# Antibody substitutions against a bacterial YlxP-like protein

Target, a bacterial YlxP-like protein: MVVGILTVKLGIPGARSLKEKRKVVRSVKDRVKAKFNASIAEVANHDLHQTATLGVSVVSADAPHADSQLQKILSLINETALVSHVSTELLNINER

Starting antibody Fv, with heavy (HC) and light (LC) chains each numbered sequentially: VH: QITLKESGPTLVKPTQTLTLTCTFSGFNFATDSGELSWIRQPPGKALEWLASIINYVKPVYNPSLKSRLTVTKDTSKNQVVLTMTNMDPVDTATYYCARSENWAFFYWGQGTLVTVSS VL: DIQMTQSPSSLSTSVGDRVTITCRASQDIGGFFAWYQQKPGKAPKLLIYDASTLHSGVASRFSGSGSGTDFTFTISSLQPEDVATYFCQQGASRHFTFGQGTKLEIK

Predicted structure:
Amino acid sequence: MVVGILTVKLGIPGARSLKEKRKVVRSVKDRVKAKFNASIAEVANHDLHQTATLGVSVVSADAPHADSQLQKILSLINETALVSHVSTELLNINER
Amino acid sequence: QITLKESGPTLVKPTQTLTLTCTFSGFNFATDSGELSWIRQPPGKALEWLASIINYVKPVYNPSLKSRLTVTKDTSKNQVVLTMTNMDPVDTATYYCARSENWAFFYWGQGTLVTVSS
Amino acid sequence: DIQMTQSPSSLSTSVGDRVTITCRASQDIGGFFAWYQQKPGKAPKLLIYDASTLHSGVASRFSGSGSGTDFTFTISSLQPEDVATYFCQQGASRHFTFGQGTKLEIK
């Protein structure tokens, strides 16, 4: 079993309050969940008005499929906000 | 530690195509390539951003130069390549490779001066 | 594209003086803004990002402020090693743009 992890920092120059930022973050989360079987949450920078750090995870039988899902998720996120500091990790979890 | 280094010709003739290579180290391009950019500076003039590339995303180009620019990556060699067509003497500049974080350029190569003349 | 306009274009002052440089964006860019130092023959060096955050290893006499369209860079007490060109940069769009620079010299 492979777990794919994506960490991405978003920039939202038009957000002037935490409320406006949360609206954009919610939209991103909803769009990702609508198209992918993935877990997604804001994991840092909760108190910043114009930036958010998102964590995403996917589970797959193989690494190529997990990686492909992360690529598509990142592309979707990038349509909605500026992205920075993208990192990915693929964890191979052995079964008994 | 992150390092960037530009390489390629220092002299090209008008109408020729320039190819520059940025070789980088200190980060895993397959998992955390960051955003790599090409930026140029004519002697004594302002910096001009040319193009950027993030892993998994299409390159972004300066609109005024887009028809002349191509950026590609080679993950096996830790390289990003800039191609700029139809060079003209006004394109004489120092060309930099840079890595952005937080939408600012934290890491710069030393730059390479490219002179375009007959 | 977003235009960045710096003022002044050049400045000559004395060691120990307070230096102020301004930059104006052609539209609201929030805090997506940076300041750089460049010495002759060298690559630019990041001093400040997010408008006011001092980059690691940068001397505390450097500071930045502003949000939206108007940004200010300050050297609290000019040192001889601060002779350089300083320029601003916006990061609020996918098309990065830079100010034209301010050449700083010592009298």
């Amino acid at each position: 079993m492979v777990v794919g992890i994506l960490t991405v920092k978003l920039g939202i120059p038009g957000a002037r309050s935490l409320k406006e930022k949360r609206k954009v973050v919610r939209s991103v989360k909803d769009r990702v969940k609508a198209k992918f079987n993935a877990s997604i949450a804001e994991v840092a920078n909760h108190d910043l008005h114009q930036t958010a750090t998102l964590g995403v995870s996917v589970v797959s039988a193989d690494a190529p499929h997990a990686d492909s899902q992360l690529q598509k998720i990142l592309s979707l996120i990038n349509e909605t906000a500026l992205v920075s500091h993208v990192s990915t990790e693929l964890l191979n979890i052995n079964e008994r | 530690q992150i390092t960037l280094k530009e390489s390629g010709p220092t002299l090209v003739k008008p109408t020729q195509t320039l190819t520059l290579t940025c070789t980088f180290s200190g980060f895993n391009f397959a998992t955390d390539s960051g955003e790599l950019s090409w930026i140029r500076q004519p002697p004594g003039k302002a910096l001009e951003w040319l193009a950027s590339i993030i892993n998994y995303v299409k390159p972004v180009y300066n609109p005024s130069l887009k028809s002349r620019l191509t950026v590609t990556k080679d993950t096996s060699k830790n390289q990003v390549v800039l191609t700029m067509t139809n060079m003209d003497p006004v394109d004489t500049a120092t060309y930099y490779c840079a890595r952005s974080e937080n939408w600012a350029f934290f890491y710069w190569g030393q730059g390479t001066l490219v002179t375009v003349s007959s | 594209d977003i235009q960045m306009t710096q003022s002044p274009s050049s400045l000559s002052t004395s060691v120990g003086d307070r230096v102020t440089i301004t930059c104006r964006a052609s539209q609201d860019i929030g805090g997506f803004f940076a300041w750089y130092q460049q010495k002759p023959g060298k690559a630019p060096k990041l001093l400040i990002y997010d408008a006011s955050t001092l980059h690691s290893g940068v001397a505390s006499r450097f500071s930045g402020s502003g949000s939206g369209t108007d940004f200010t860079f300050t050297i609290s007490s000019l040192q001889p090693e601060d002779v350089a060109t300083y320029f601003c940069q916006q990061g609020a769009s996918r098309h990065f743009t830079f100010g034209q620079g301010t050449k700083l010299e010592i009298k």

All structures and changes in binding described here are computed predictions, not measurements.

## The CDR3 loops and their neighbours

What follows from changing LC Ser93 to Met and LC Arg94 to Thr? The pair is expected to reduce affinity sharply. In the starting CDR-L3, Ser93 only grazes target Leu82, while Arg94 lies against target Asn78 and Leu82 and hydrogen-bonds to the Asn78 side chain and the backbones of Asn78 and Ala81. Threonine is probably too short to reach these partners, but the variant cannot be placed reliably, and neither substitution is isolated.

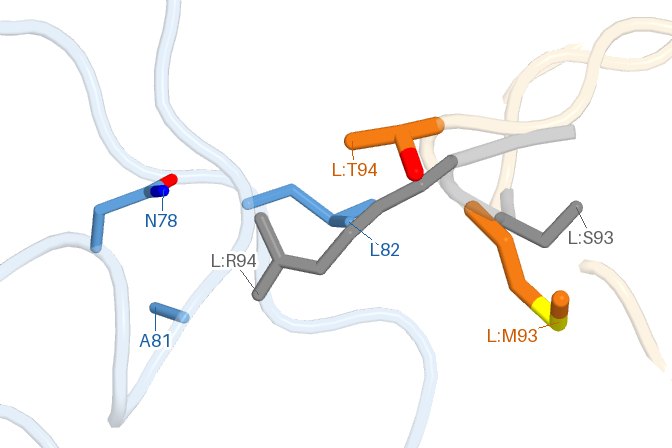
LC Ser93 to Met and Arg94 to Thr are overlaid on the earlier pose by target Asn78, Ala81 and Leu82, with old side chains gray, new ones orange and target residues blue. Here and below, any dashes link polar atoms that lie close in one sampled model; the description keeps to bonds found in a majority of the models.

How does HC Trp103 to Leu fare? It is expected to reduce affinity greatly. This CDR-H3 tryptophan covers target Lys9, Leu10, Gly11, Thr51 and Leu82 through Ser84, and hydrogen-bonds to the Val83 backbone. No dependable pose emerges with leucine. Hydrophobicity alone seems insufficient, since leucine has neither the broad ring nor its NH donor.

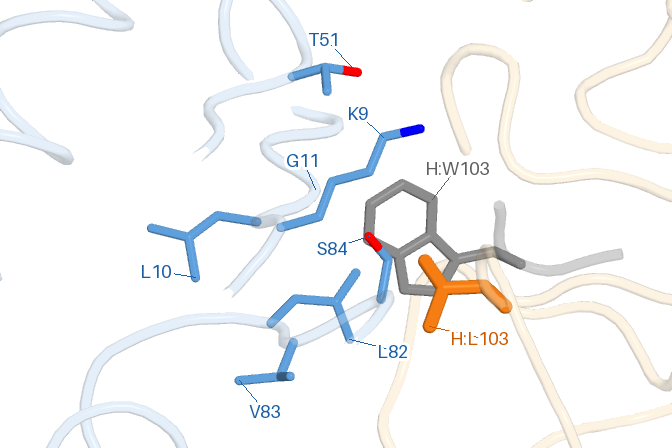
HC Trp103 to Leu is shown among target Lys9 through Gly11, Thr51 and Leu82 through Ser84.

What about HC Tyr56 to His with HC Trp103 to Asn? A large reduction in affinity is expected. Tyr56, in CDR-H2, hydrogen-bonds to target Asp67 and rests on helix residues Asp67, Gln71 and Leu74 and strand residue Thr88. Both replacements are smaller and polar, and the variant's placement is uncertain. Losing the tryptophan could suffice, so the histidine's effect is unknown.

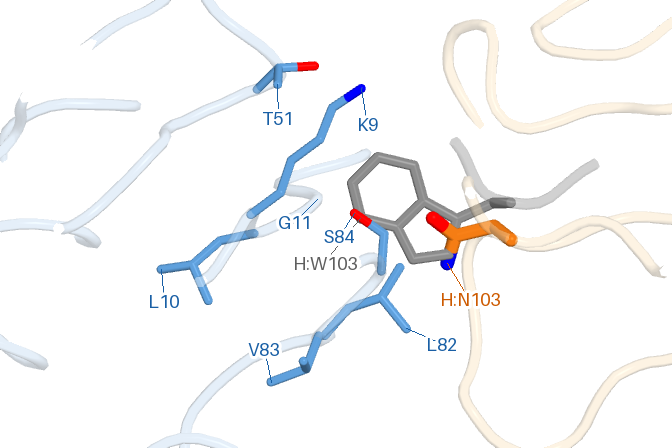
HC Trp103 to Asn appears with target Lys9 through Gly11, Thr51 and Leu82 through Ser84.

What happens with HC Asn102 to Asp and LC Arg94 to Pro? Together they are expected to reduce affinity steeply. HC Asn102 hydrogen-bonds to target Lys9 and, through its own backbone, to target Ser84. Aspartate could in principle pair with the lysine, whereas proline cannot donate the arginine's hydrogen bonds and may distort CDR-L3. The modelled complex is too uncertain to separate these effects.

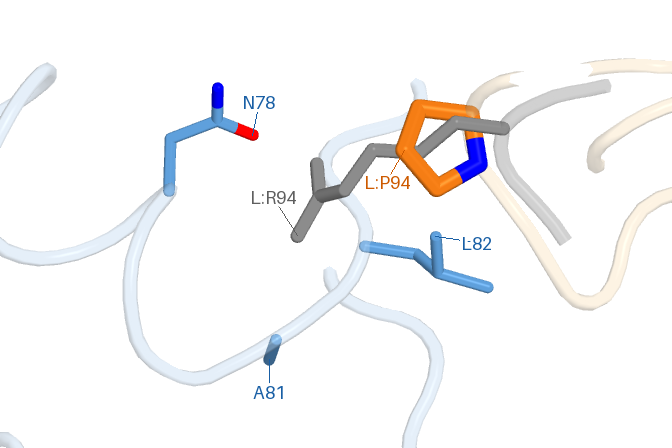
LC Arg94 to Pro is drawn beside target Asn78, Ala81 and Leu82.

And HC Ser33 to Tyr combined with LC Phe32 to Ser? This variant is expected to reduce affinity severely, so the starting design remains the incumbent. HC Ser33 just brushes target Val86, while LC Phe32, in CDR-L1, sits against target Gly11, Ile12, Pro13 and Gln50. Crowding by the tyrosine and loss of the phenyl ring are both plausible causes, with no trustworthy pose to decide between them.

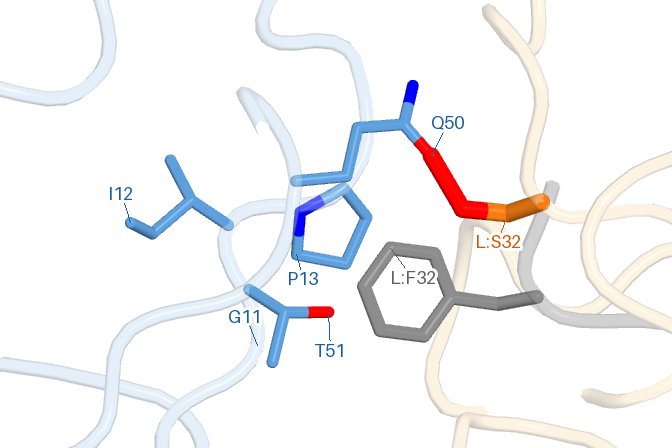
LC Phe32 to Ser is shown near target Gly11, Ile12, Pro13, Gln50 and Thr51.

## CDR-H1 and CDR-L3

What does HC Thr31 to Tyr do? It is expected to enhance affinity, and the variant becomes the incumbent. With either residue, this CDR-H1 position makes a backbone-to-backbone hydrogen bond with target Thr88. A further bond from the threonine's backbone to Thr88 disappears, and the ring gains no steady partner, so the contacts do not explain the improvement.

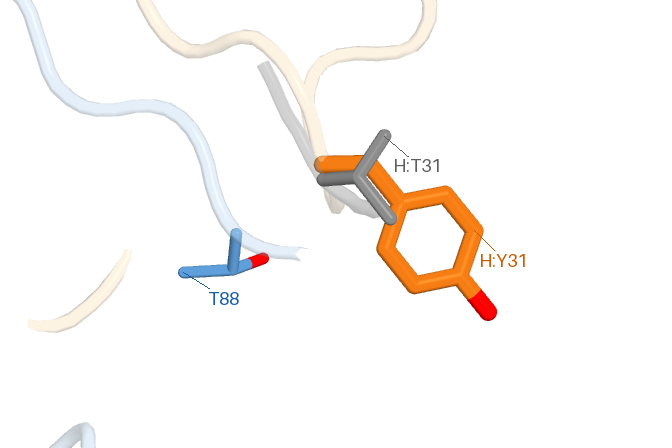
HC Thr31 to Tyr is drawn next to target Thr88.

How does HC Asp32 to Asn compare? Expected affinity is about the same, and the incumbent stays. Its aspartate hydrogen-bonds to target His85, whereas asparagine only skims target Val86 and Ser87. That bond and the negative charge apparently add little, perhaps because water satisfies these groups equally well.

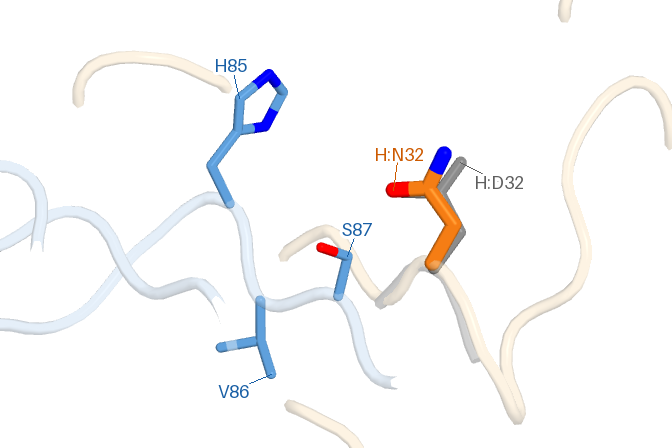
HC Asp32 to Asn appears alongside target His85, Val86 and Ser87.

What is the effect of LC Arg94 to Lys? It is expected to leave affinity essentially unchanged, so arginine is kept. Lysine still hydrogen-bonds to the side chain and backbone of target Asn78, but gives up the Ala81 bond and the packing on Asn78 and Leu82. Elsewhere, HC Trp103 gains a bond to the target Val83 backbone, while HC Asp32 and Ile54 lose contacts with target His85 and Val83, respectively. A long, positive donor that reaches Asn78 may be enough here.

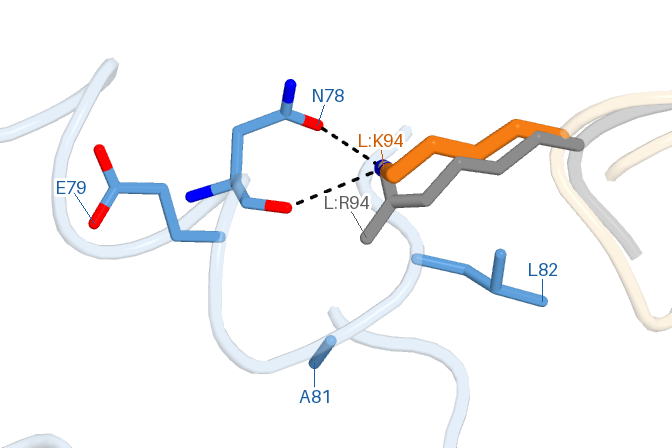
LC Arg94 to Lys is shown with target Asn78, Glu79, Ala81 and Leu82.

## The heavy chain along the target's strand and helix

What comes of HC Gly34 to Tyr? The substitution is expected to enhance affinity and is carried forward. Glycine makes only glancing contact with target Ser84 and His85, but tyrosine packs against the histidine. HC Ile54 also shifts from target Val83 to His85, and HC Val57 reaches target Asn78. The ring plausibly fills space over the strand and helps settle CDR-H2.

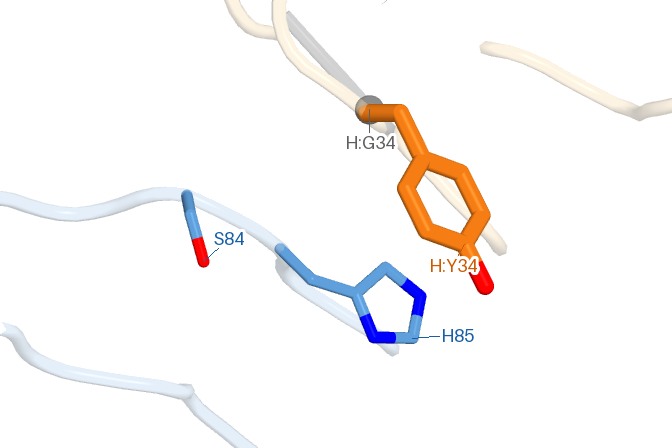
HC Gly34 to Tyr is drawn by target Ser84 and His85.

Does HC Glu35 to Pro alter the picture? No appreciable change in affinity is expected, and the incumbent holds. Proline rests on target Ser84, where glutamate hardly meets Ser84 or Val83, but HC Val57 loses its contact with target Asn78. The gain and loss may cancel.

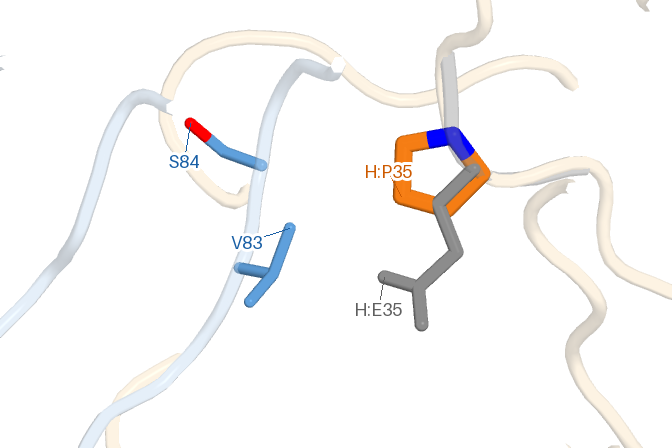
HC Glu35 to Pro appears beside target Val83 and Ser84.

Where does HC Tyr34 to Thr lead? It is expected to reduce affinity, so tyrosine stays. Threonine makes no lasting target contact. Target His85 also loses its contacts with HC Asp32 and Ile54, and HC Val57 leaves target Asn78, although HC Trp103 gains packing on target Val83. Like glycine, threonine seems too small to cover the histidine.

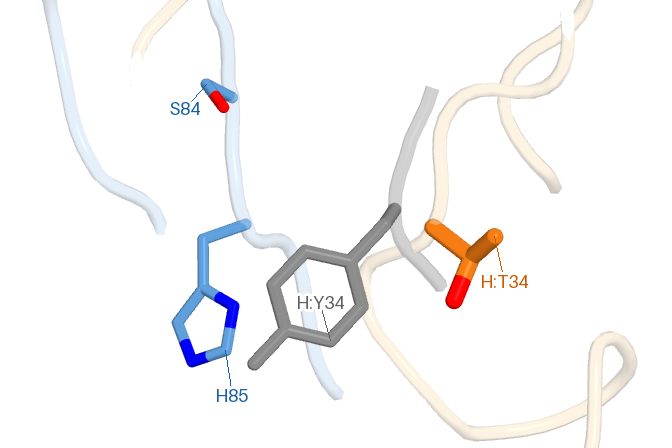
HC Tyr34 to Thr is shown near target Ser84 and His85.

What if HC Glu35 to Pro accompanies HC Val57 to Leu? The combination is expected to enhance affinity, and both enter the incumbent. Proline again lies on target Ser84. Leucine keeps valine's contacts with target Leu74 and Asn78 and adds Ser75 and Val83, spanning helix and strand. LC Asp28 also gains a salt bridge with target Arg16. Since proline alone makes little difference, leucine's longer reach is the likely cause, though it may depend on the proline.

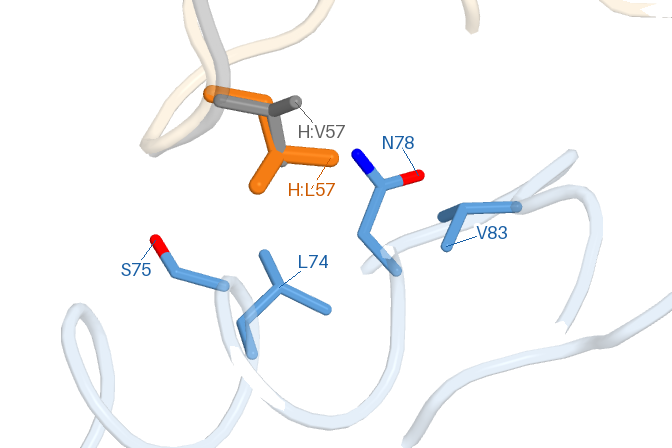
HC Val57 to Leu is drawn among target Leu74, Ser75, Asn78 and Val83.

How does this incumbent respond to HC Asp32 to Ala? Affinity is expected to stay roughly level, and aspartate is retained. Alanine forfeits the bond to target His85 and only grazes Val86 and Ser87. Meanwhile, HC Asn102 gains a backbone bond to target Ser84, and target Val83 trades contact with HC Leu57 for packing and a hydrogen bond with HC Trp103. As with asparagine, the His85 bond looks dispensable.

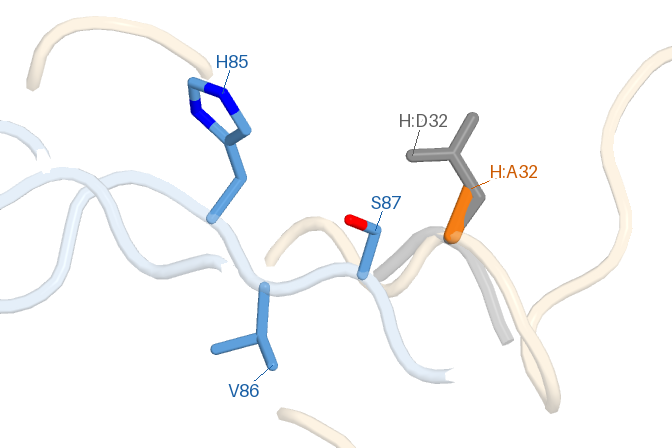
HC Asp32 to Ala appears with target His85, Val86 and Ser87.

## The light-chain loops and CDR-H1

What does LC Phe32 to Ser do by itself? It is expected to reduce affinity. The ring's packing on target Gly11, Ile12, Pro13 and Gln50 dwindles to faint contact with the last two. The backbone of LC Gly31 loses its bond to target Gln50, and HC Trp103 exchanges contact with target Leu10 for Val83. The phenylalanine probably both covers this patch and supports its neighbours.

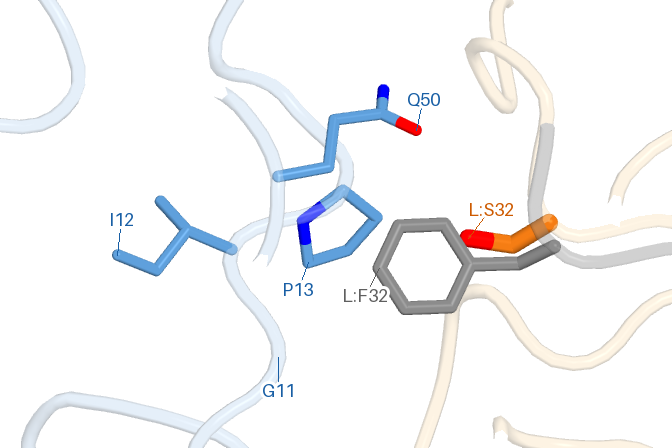
LC Phe32 to Ser is shown against target Gly11, Ile12, Pro13 and Gln50.

And LC Phe32 to Val? This too is expected to reduce affinity, so phenylalanine remains. Valine is hydrophobic, but of the ring's partners it keeps only target Pro13. Together with serine, it suggests that this patch needs a broad side chain.

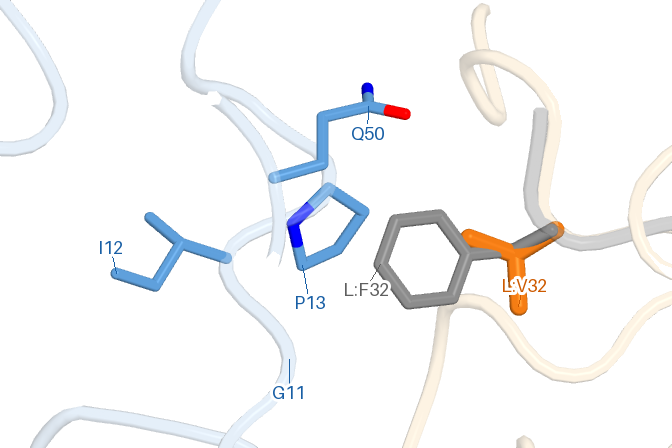
LC Phe32 to Val is drawn with target Gly11, Ile12, Pro13 and Gln50.

What results from HC Tyr34 to Gly with LC Arg94 to Pro? The pair is expected to reduce affinity greatly and is not kept. Glycine scarcely reaches target His85, HC Ile54 slips from that histidine to target Val83, and HC Leu57 loses target Ser75. Proline still rests on target Leu82 but makes none of the arginine's hydrogen bonds. The earlier glycine and tyrosine comparison suggests that HC position 34 explains part of the loss, and proline probably adds to it.

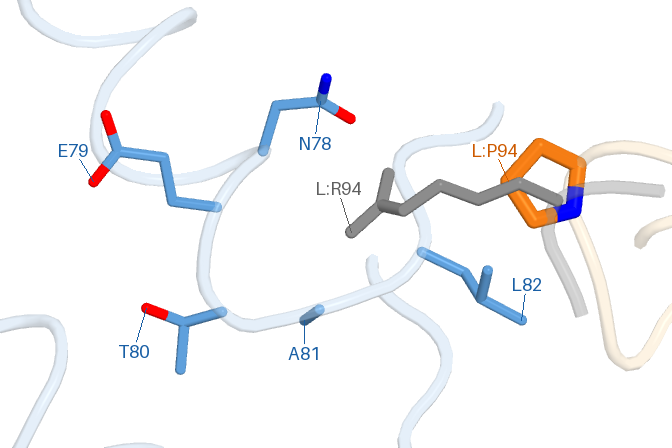
LC Arg94 to Pro appears beside target Asn78 through Leu82.

## The whole interface

The best design overall carries HC Thr31 to Tyr, Gly34 to Tyr, Glu35 to Pro and Val57 to Leu. Together these are expected to enhance affinity greatly over the start, and the interface is modelled with confidence.

Its sequence: VH: QITLKESGPTLVKPTQTLTLTCTFSGFNFAYDSYPLSWIRQPPGKALEWLASIINYLKPVYNPSLKSRLTVTKDTSKNQVVLTMTNMDPVDTATYYCARSENWAFFYWGQGTLVTVSS VL: DIQMTQSPSSLSTSVGDRVTITCRASQDIGGFFAWYQQKPGKAPKLLIYDASTLHSGVASRFSGSGSGTDFTFTISSLQPEDVATYFCQQGASRHFTFGQGTKLEIK

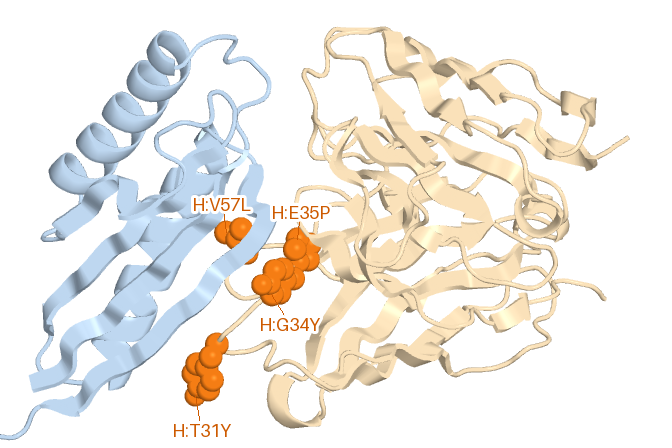
The final complex shows the target in pale blue and the binder in pale orange, with side chains that differ from the start as orange spheres.

The predictions favor broad aromatic side chains on the target's strands and adjoining loops: HC Trp103 across Lys9 through Gly11, Leu82 and Ser84, HC Tyr34 on His85, and LC Phe32 around Pro13. At the target's helix, they favor leucine at HC 57, alongside HC Pro35, and a long, positive donor, arginine or lysine, at LC 94 to reach target Asn78. Tyrosine is preferred at HC 31 for unclear reasons. HC Tyr56 also lies on the helix, but is never varied alone.

HC 32 tolerates asparagine or alanine, and HC 35 accepts glutamate or proline. For predicted affinity, avoid shrinking the rings at HC 34, HC 103 and LC 32. Threonine and proline at LC 94 also look risky, although that evidence comes only from paired substitutions.